Engineer: The target is the transcriptional regulator MraZ from Candidatus Marinimicrobia.

Target sequence: MTPEPNSFLGEYRYTIDEKGRVNVPAPFRKVLHPANNRTFVISKSIAKDKCLVAMPFEEWSLFEENLTRKLLRMNPIDQKWLRDLTRYATICRYDSQGRITIPKSLLEVAGLTNDAVIIGMLKQIEIWDPGELDKKSSDDEKLTEEQLAALAEKIVL

Starting minibinder: SEEEEFEENHFKMFEYLHNNRDEIFEILYEAAKKGFNDEQVLEKAKEVREMMKEEGIDLNEELFEMLKKYIFRKYDAPKELVKKERALQ

Folding the sequences together gives this model.
């Protein structure tokens, strides 16, 4: 019997050093399957959010598999989007101190400079510049009561 | 040490799979077009192992078991794609 996989939860704040290294929270490192070997794939967000997304290697593989099934090889728009996403996707292993190195190109895409806010999103991790996260969290972007009610109805079984 | 070498080869295997994902997909897509069964897909996993060996990545038995699981799981998407393509013809 295989135990259920755990989820990435919570918010953590770390500095980014001169080499682009940032800590992976210890609770997040404990979530990883033993066969993962400390490996993430870091890419830009597929949404409009100005952040990075990190997935354990095996989750990235499932994500790629889903894309392969859903995107048409002959559709120029699908291929442009896929190329834009995959050209930045970088495989990383955290070191003995629990830090990953984020390539400069990805730091620039997400506006990351000196600090990172790392947020668990169940099967994946988001990495935000604090300023960009604050913009996203502004009052103008709050969910309406109607949106919250609709979401709650969708989730309740 | 043996543990350090294992961990390094483990990462090199993941790195290889990531960097060569398009080529691996094409290999599995051609296999799906031919309707390969499990034994034939296993031979494709052995081919990928040899491709890795040519790049200096020598998988022990434990790592090869992980590669086999990866290849078999990755075969599902090419199979579905071929099925859809044939339904459109």
């Amino acid at each position: 019997m295989t135990p259920e996989p755990n989820s990435f939860l919570g918010e953590y704040r770390y500095t980014i050093d001169e080499k682009g290294r940032v800590n992976v929270p210890a609770p997040f490192r404990k979530v990883l399957h033993p066969a993962n070997n400390r490996t993430f794939v870091i890419s830009k967000s597929i949404a409009k959010d100005k952040c990075l997304v990190a997935m354990p290697f095996e989750e990235w593989s499932l994500f790629e598999e889903n894309l392969t099934r859903k995107l048409l090889r002959m559709n120029p728009i699908d291929q442009k989007w896929l190329r834009d996403l995959t050209r930045y996707a970088t495989i990383c292993r955290y070191d003995s101190q629990g830090r990953i190195t984020i390539p400069k190109s990805l730091l620039e895409v997400a506006g990351l400079t000196n600090d990172a806010v790392i947020i668990g999103m169940l099967k994946q991790i988001e990495i935000w510049d604090p300023g960009e996260l604050d913009k996203k969290s502004s009052d103008d972007e709050k969910l309406t009561e109607e949106q919250l009610a609709a979401l709650a109805e969708k989730i309740v079984l | 040490s043996e543990e350090e070498e294992f961990e390094e080869n483990h990462f090199k295997m993941f790195e290889y799979l990531h960097n060569n994902r398009d080529e691996i997909f094409e290999i599995l897509y051609e296999a799906a077009k031919k309707g390969f069964n499990d034994e034939q897909v296993l031979e494709k996993a052995k081919e990928v192992r040899e491709m890795m060996k040519e790049e200096g990545i020598d998988l022990n038995e434990e790592l090869f078991e992980m590669l086999k699981k990866y290849i078999f799981r990755k075969y599902d998407a090419p199979k579905e794609l071929v099925k859809k393509e044939r339904a459109l013809q």

Analyst: Every structure and binding effect here is computed rather than measured.

Engineer: The first step puts phenylalanine in place of the binder's His18. Does it bind better or worse?

Analyst: Far better, by prediction, so it becomes the current lead. His18 lies against target Val41, Ala89 and Ile91, hydrogen-bonding to the Ala89 backbone. Phenylalanine gives up that bond but keeps the packing and adds target Trp60 and Thr90. This largely hydrophobic patch seems to prefer a nonpolar ring.

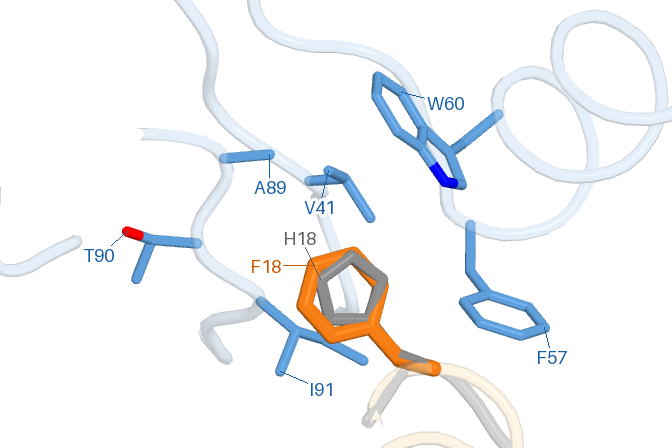
Phenylalanine (orange) in place of His18 (gray), with target Val41, Phe57, Trp60, Ala89, Thr90 and Ile91 in blue. The close-ups each come from a single predicted structure, whose polar contacts are dashed; only those that persist from model to model count as bonds in the text.

Engineer: How do lysine in place of Glu3 and aspartate in place of Glu8 affect the thermodynamic favorability of binding?

Analyst: Predicted favorability goes up, and both swaps are kept. Position 3 has no lasting target contact either way, and both acids at 8 form a salt bridge with target Arg93. The contacts don't explain the gain.

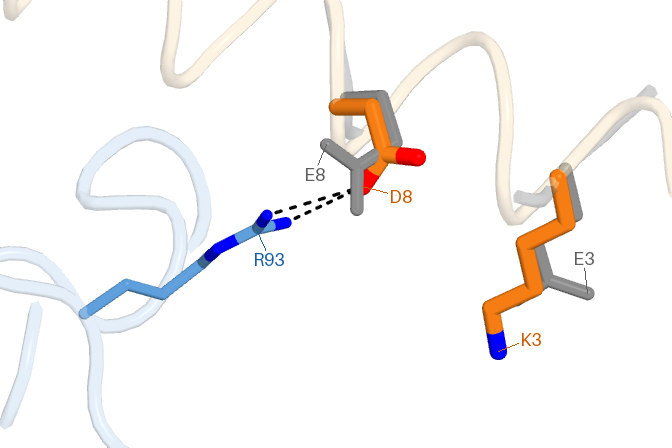
Aspartate replacing Glu8 and lysine replacing Glu3, with target Arg93.

Engineer: Could aspartate in place of Glu7, valine in place of Asp8, methionine in place of Phe18 and histidine in place of Phe25 tighten the hold?

Analyst: No, the predicted hold is far looser, and the lead stands. The variant can't be placed reliably, so its contacts are unknown. Disturbing the salt bridges to target Arg38 and Arg93 while removing two interface rings plausibly costs too much.

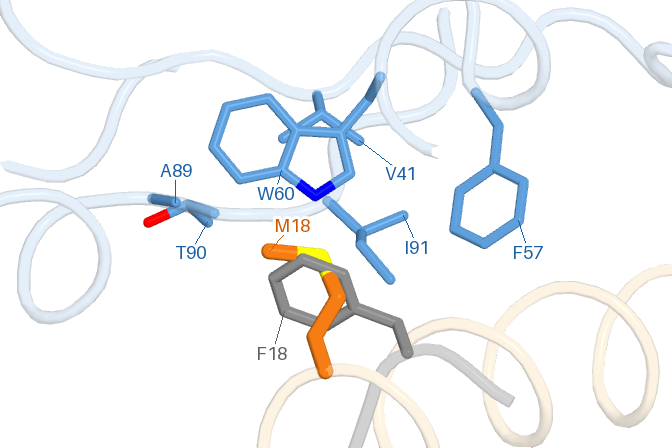
Methionine replacing Phe18, with target Val41, Trp60, Ala89 and Ile91.

Engineer: Would leucine in place of Phe14 and glutamate in place of Asp76 make binding worse or better?

Analyst: Neither, as modelled, so the lead stays. Leucine keeps target Thr39 and Phe57 but loses Asn36, and binder His10 lets go of target Ala35. Asp76 sits near the like-charged target Glu65, whereas glutamate grazes target Arg69. Lost packing and eased repulsion may cancel.

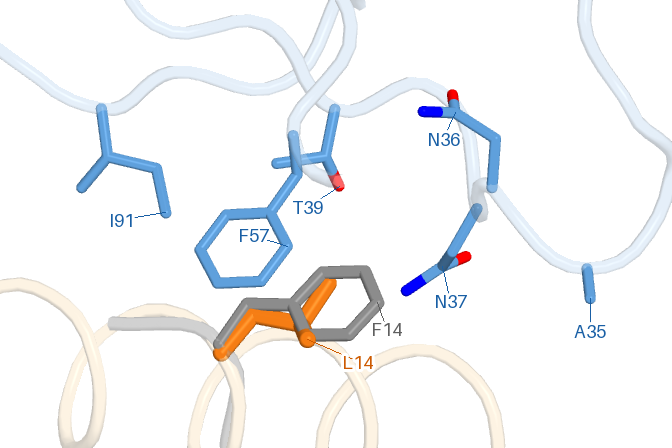
Leucine replacing Phe14, with target Ala35, Asn36, Thr39 and Phe57.

Engineer: How would leucine in place of Phe14, with isoleucine in place of Pro78, change engagement?

Analyst: It strengthens predicted engagement, giving a new lead. The same Asn36 and Ala35 contacts go, as does binder Arg21's salt bridge to target Glu64. However, Ile78 brushes target Thr68, binder Phe25 and Tyr29 settle against target Arg73, and the binder's own Arg73 packs against target Glu65. Removing proline may steady the third helix, though that swap isn't tested alone.

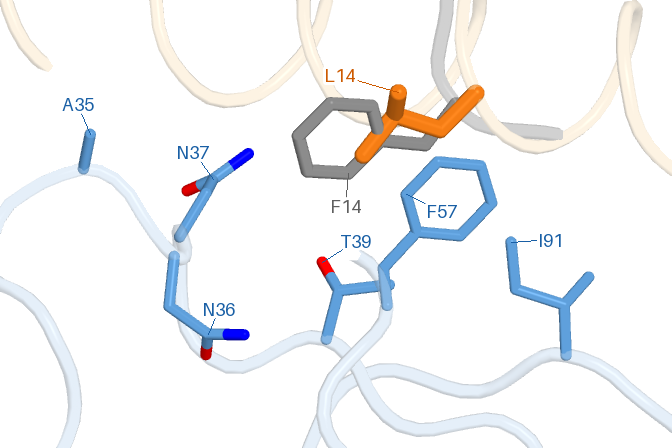
Leucine replacing Phe14, with target Asn36, Thr39 and Phe57.

Engineer: Does a binder with tyrosine in place of its Arg73 and valine in place of Glu85 bind better or worse than the current lead?

Analyst: Far worse in the prediction, so neither is kept. Binder Arg73 hydrogen-bonds to target Ser61 and pairs with Glu65, while tyrosine only rests against target Met1 and Glu65. Position 85 shifts its faint contact from target Arg73 to Leu72, and binder Phe25, Glu26 and Tyr29 lose their grip on that arginine. Lost charge pairing is a likely cause.

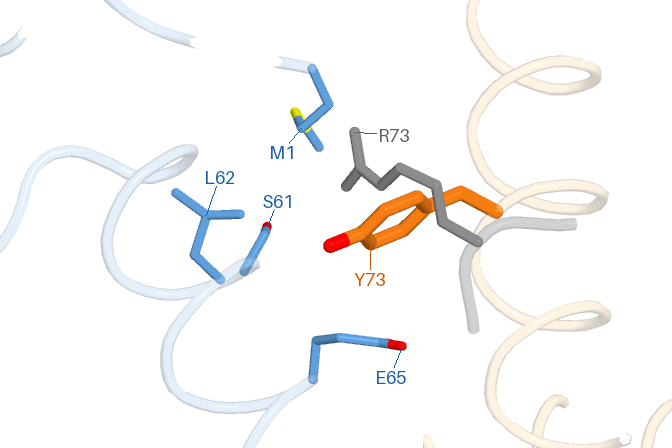
Tyrosine replacing binder Arg73, with target Met1, Ser61, Leu62 and Glu65.

Engineer: What happens to favorability with tyrosine in place of Phe11, glutamate in place of Lys12, phenylalanine in place of Leu14 and glutamine in place of Glu15?

Analyst: Computed favorability rises, and all four carry forward. Tyr11 covers the same target residues as phenylalanine: Thr39, Ile91, Cys92 and Arg93. Phe14 regains target Asn36, position 15 eases off target Ile91, and position 12 stays out of the interface. Binder Arg73 also gains a salt bridge to target Glu58. The added contacts may help, but no single swap can be credited.

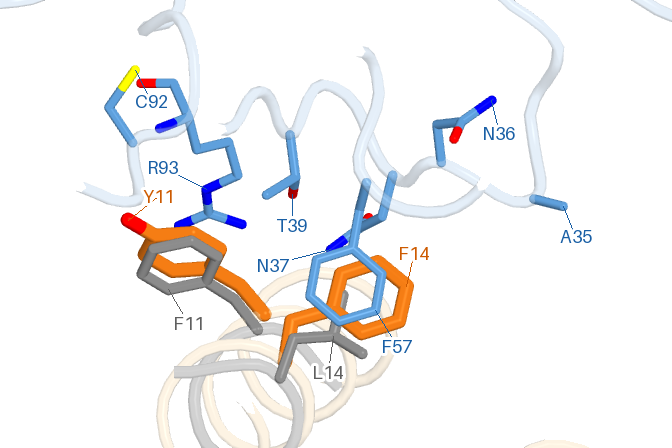
Tyrosine replacing Phe11 and phenylalanine replacing Leu14, with target Asn36, Thr39, Phe57, Cys92 and Arg93.

Engineer: Could leucine in place of Phe14, valine in place of Ala77, lysine in place of Glu80 and proline in place of Leu81 give a tighter hold?

Analyst: No, a much looser one is expected, and the lead is unchanged. Val77 keeps alanine's contacts, but Leu14 loses target Asn36, Lys80 forfeits the salt bridge to target Arg69, and Pro81 leaves target Thr68 and Arg73. Charge reversal and a proline within the helix could both unsettle this side of the interface.

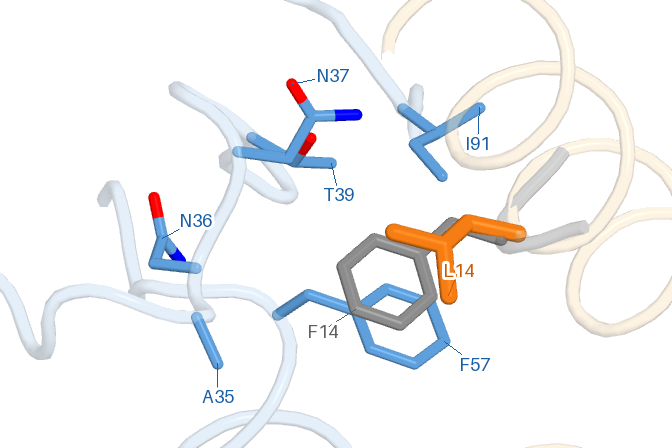
Leucine replacing Phe14, with target Asn36, Thr39 and Phe57.

Engineer: Hypothetically, is binding worse or better with tryptophan in place of Phe18, glutamine in place of binder Arg73, phenylalanine in place of Leu81 and aspartate in place of Leu88?

Analyst: Far worse, by prediction, so all are dropped. No dependable bound arrangement emerges. Tryptophan may crowd the patch around target Val41, glutamine cannot form salt bridges with target Glu58 and Glu65, and aspartate probably suits target Leu72 less than leucine does.

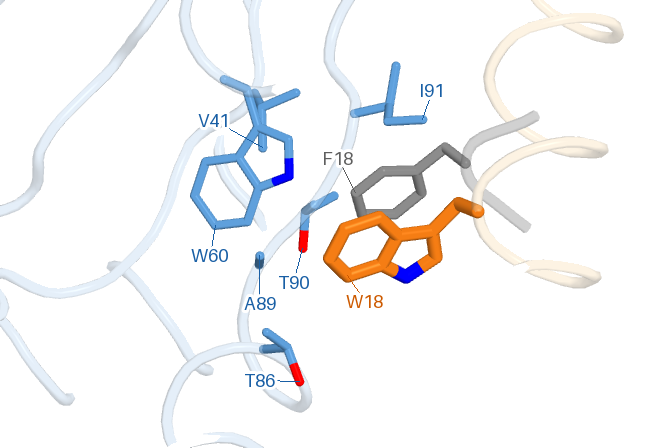
Tryptophan replacing Phe18, with target Val41, Trp60, Ala89 and Ile91.

Engineer: How does engagement respond to asparagine in place of His10 and tyrosine in place of Arg21?

Analyst: Modelled engagement weakens sharply, and the lead holds. Asn10 still meets target Asn37, and Tyr21 lies against target Glu64, which arginine only skims. Removing a positive charge near that acid may matter, but the contacts don't account for so large a drop.

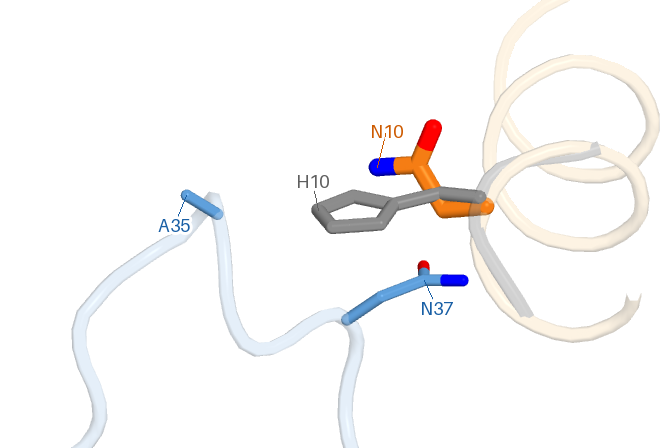
Asparagine replacing His10, with target Ala35 and Asn37.

Engineer: I'm weighing threonine in place of Tyr70. Does that bind better or worse?

Analyst: Worse; predicted binding drops, so tyrosine stays. Its ring leans on target Phe57, while threonine makes no lasting contact. Binder Phe14 also loses target Asn36, and binder Arg73 its bridge to target Glu58. This lone swap suggests position 70 needs a large side chain to reach the target.

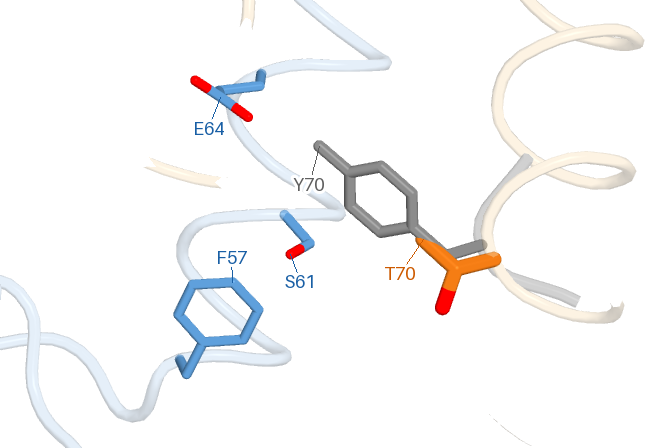
Threonine replacing Tyr70, with target Phe57, Ser61 and Glu64.

Engineer: How is favorability affected by methionine in place of Glu26?

Analyst: It goes down in the prediction, so glutamate remains. Both side chains only graze target Arg73, but binder Leu81 loses its packing there. A nearby negative charge may help position that arginine.

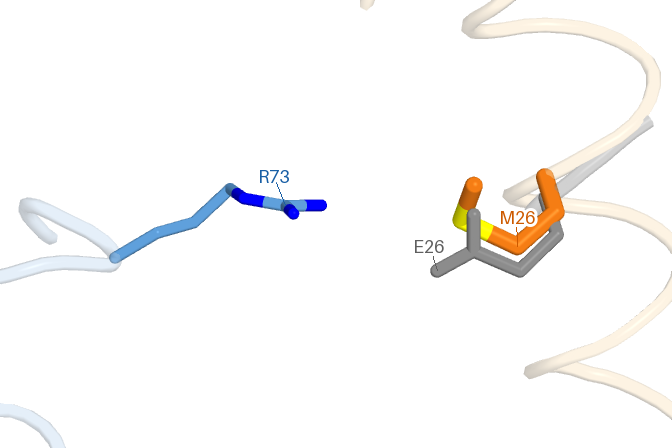
Methionine replacing Glu26, with target Arg73.

Engineer: Could methionine in place of Phe14 and glutamate in place of Lys84 tighten the hold?

Analyst: No, the computed hold is far looser, and neither is adopted. Methionine trades target Asn36 for Asn37. Lys84's hydrogen bond to the backbone of target Arg69 gives way to a salt bridge with its side chain. Meanwhile binder Ala77 loses target Thr68 and Arg69, so the new pairing may come at the expense of the helix's fit.

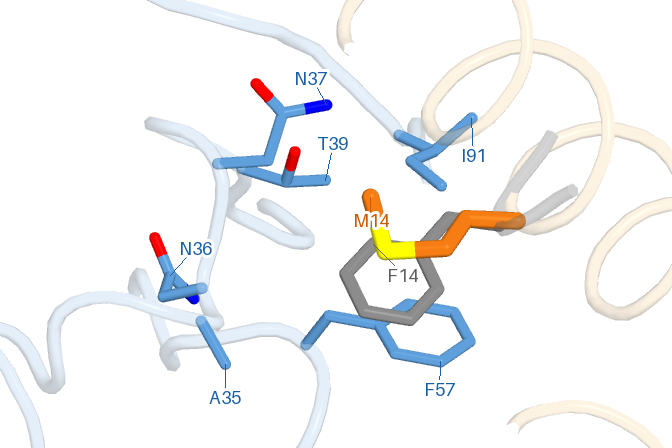
Methionine replacing Phe14, with target Asn36, Asn37, Thr39 and Phe57.

Engineer: Would alanine in place of both Tyr11 and Leu81 make binding worse or better?

Analyst: Worse, as predicted here, leaving the lead intact. Ala11 keeps target Arg93 but loses Thr39, Ile91 and Cys92, and Ala81 keeps target Thr68 but loses Arg73. Binder Phe18 also slips off target Trp60. Methyl groups seem too small to cover these surfaces.

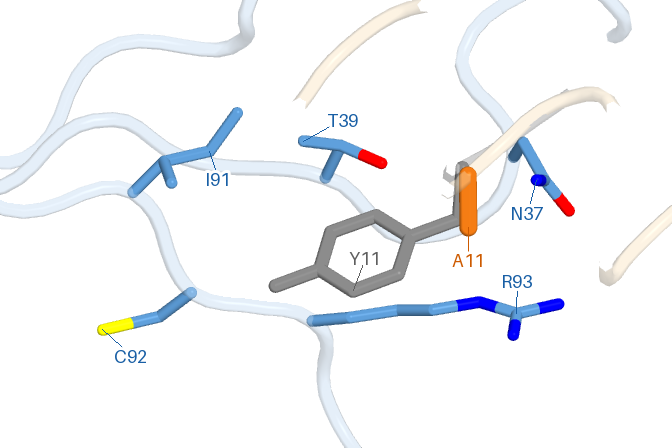
Alanine replacing Tyr11, with target Thr39, Ile91, Cys92 and Arg93.

Engineer: How would arginine in place of Asp76 and isoleucine in place of Glu85 change engagement?

Analyst: They greatly weaken predicted engagement and are discarded. Position 76 still skims target Arg69, now with a like charge. Position 85 drifts from target Arg73 to Leu72, and binder Tyr29 loses its packing against that arginine. Acids probably suit this positively charged region better.

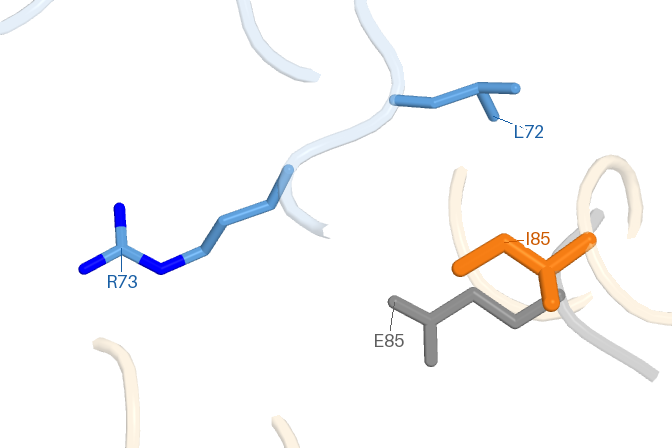
Isoleucine replacing Glu85, with target Leu72 and Arg73.

Engineer: With glutamine in place of Tyr29, is binding better or worse than the current lead's?

Analyst: Worse; modelled binding falls, and tyrosine is retained. Tyr29 both hydrogen-bonds to and packs against target Arg73, which glutamine scarcely reaches. Binder Leu81 loses that arginine too, suggesting the ring helps hold it in place.

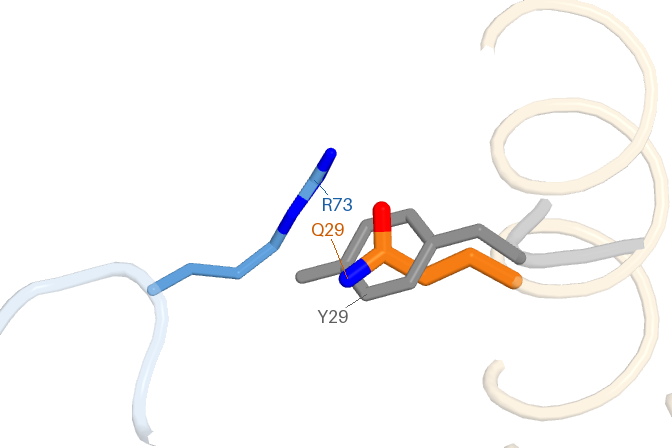
Glutamine replacing Tyr29, with target Arg73.

Engineer: Which design is best overall?

Analyst: The lead from step seven, predicted to bind far better than the start, with a confidently modelled interface. It carries Lys3, Asp8, Tyr11, Glu12, Gln15, Phe18 and Ile78.

Final sequence: SEKEEFEDNHYEMFQYLFNNRDEIFEILYEAAKKGFNDEQVLEKAKEVREMMKEEGIDLNEELFEMLKKYIFRKYDAIKELVKKERALQ

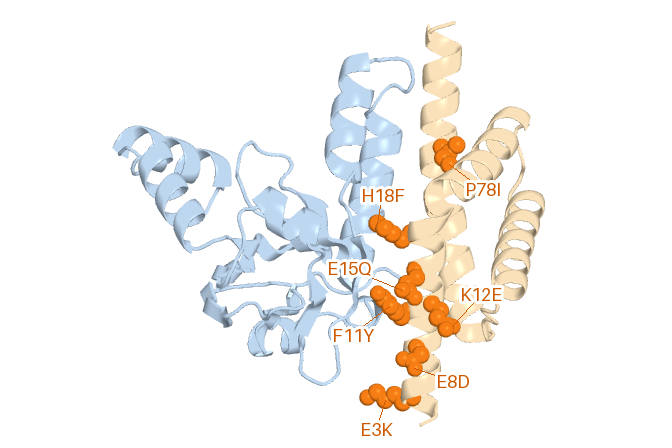
The final complex, with the target pale blue, the binder pale orange and side chains that differ from the start as orange spheres.

Engineer: What does this target want from a binder?

Analyst: The predictions favor an aromatic face on the first helix. The clearest case is Phe18, against target Val41, Trp60 and Ile91. Rings at 11 and 14 extend that face, although leucine at 14 can be tolerated, and binder Leu17 and Tyr70 help cover target Phe57. Target Arg73 is best met by Tyr29, with Phe25 and Leu81 alongside and an acid at 26.

They also favor complementary charges: acids at 7, 8 and 80 for target Arg38, Arg93 and Arg69, and binder Arg73 for target Glu58 and Glu65. They argue against shrinking Tyr29 or Tyr70 and against making 26 nonpolar. Less certainly, because those swaps come in groups, they disfavor methionine or tryptophan at 18, proline at 81, positive charges at 76 or 80, an acid at 84 and hydrophobic residues at 85.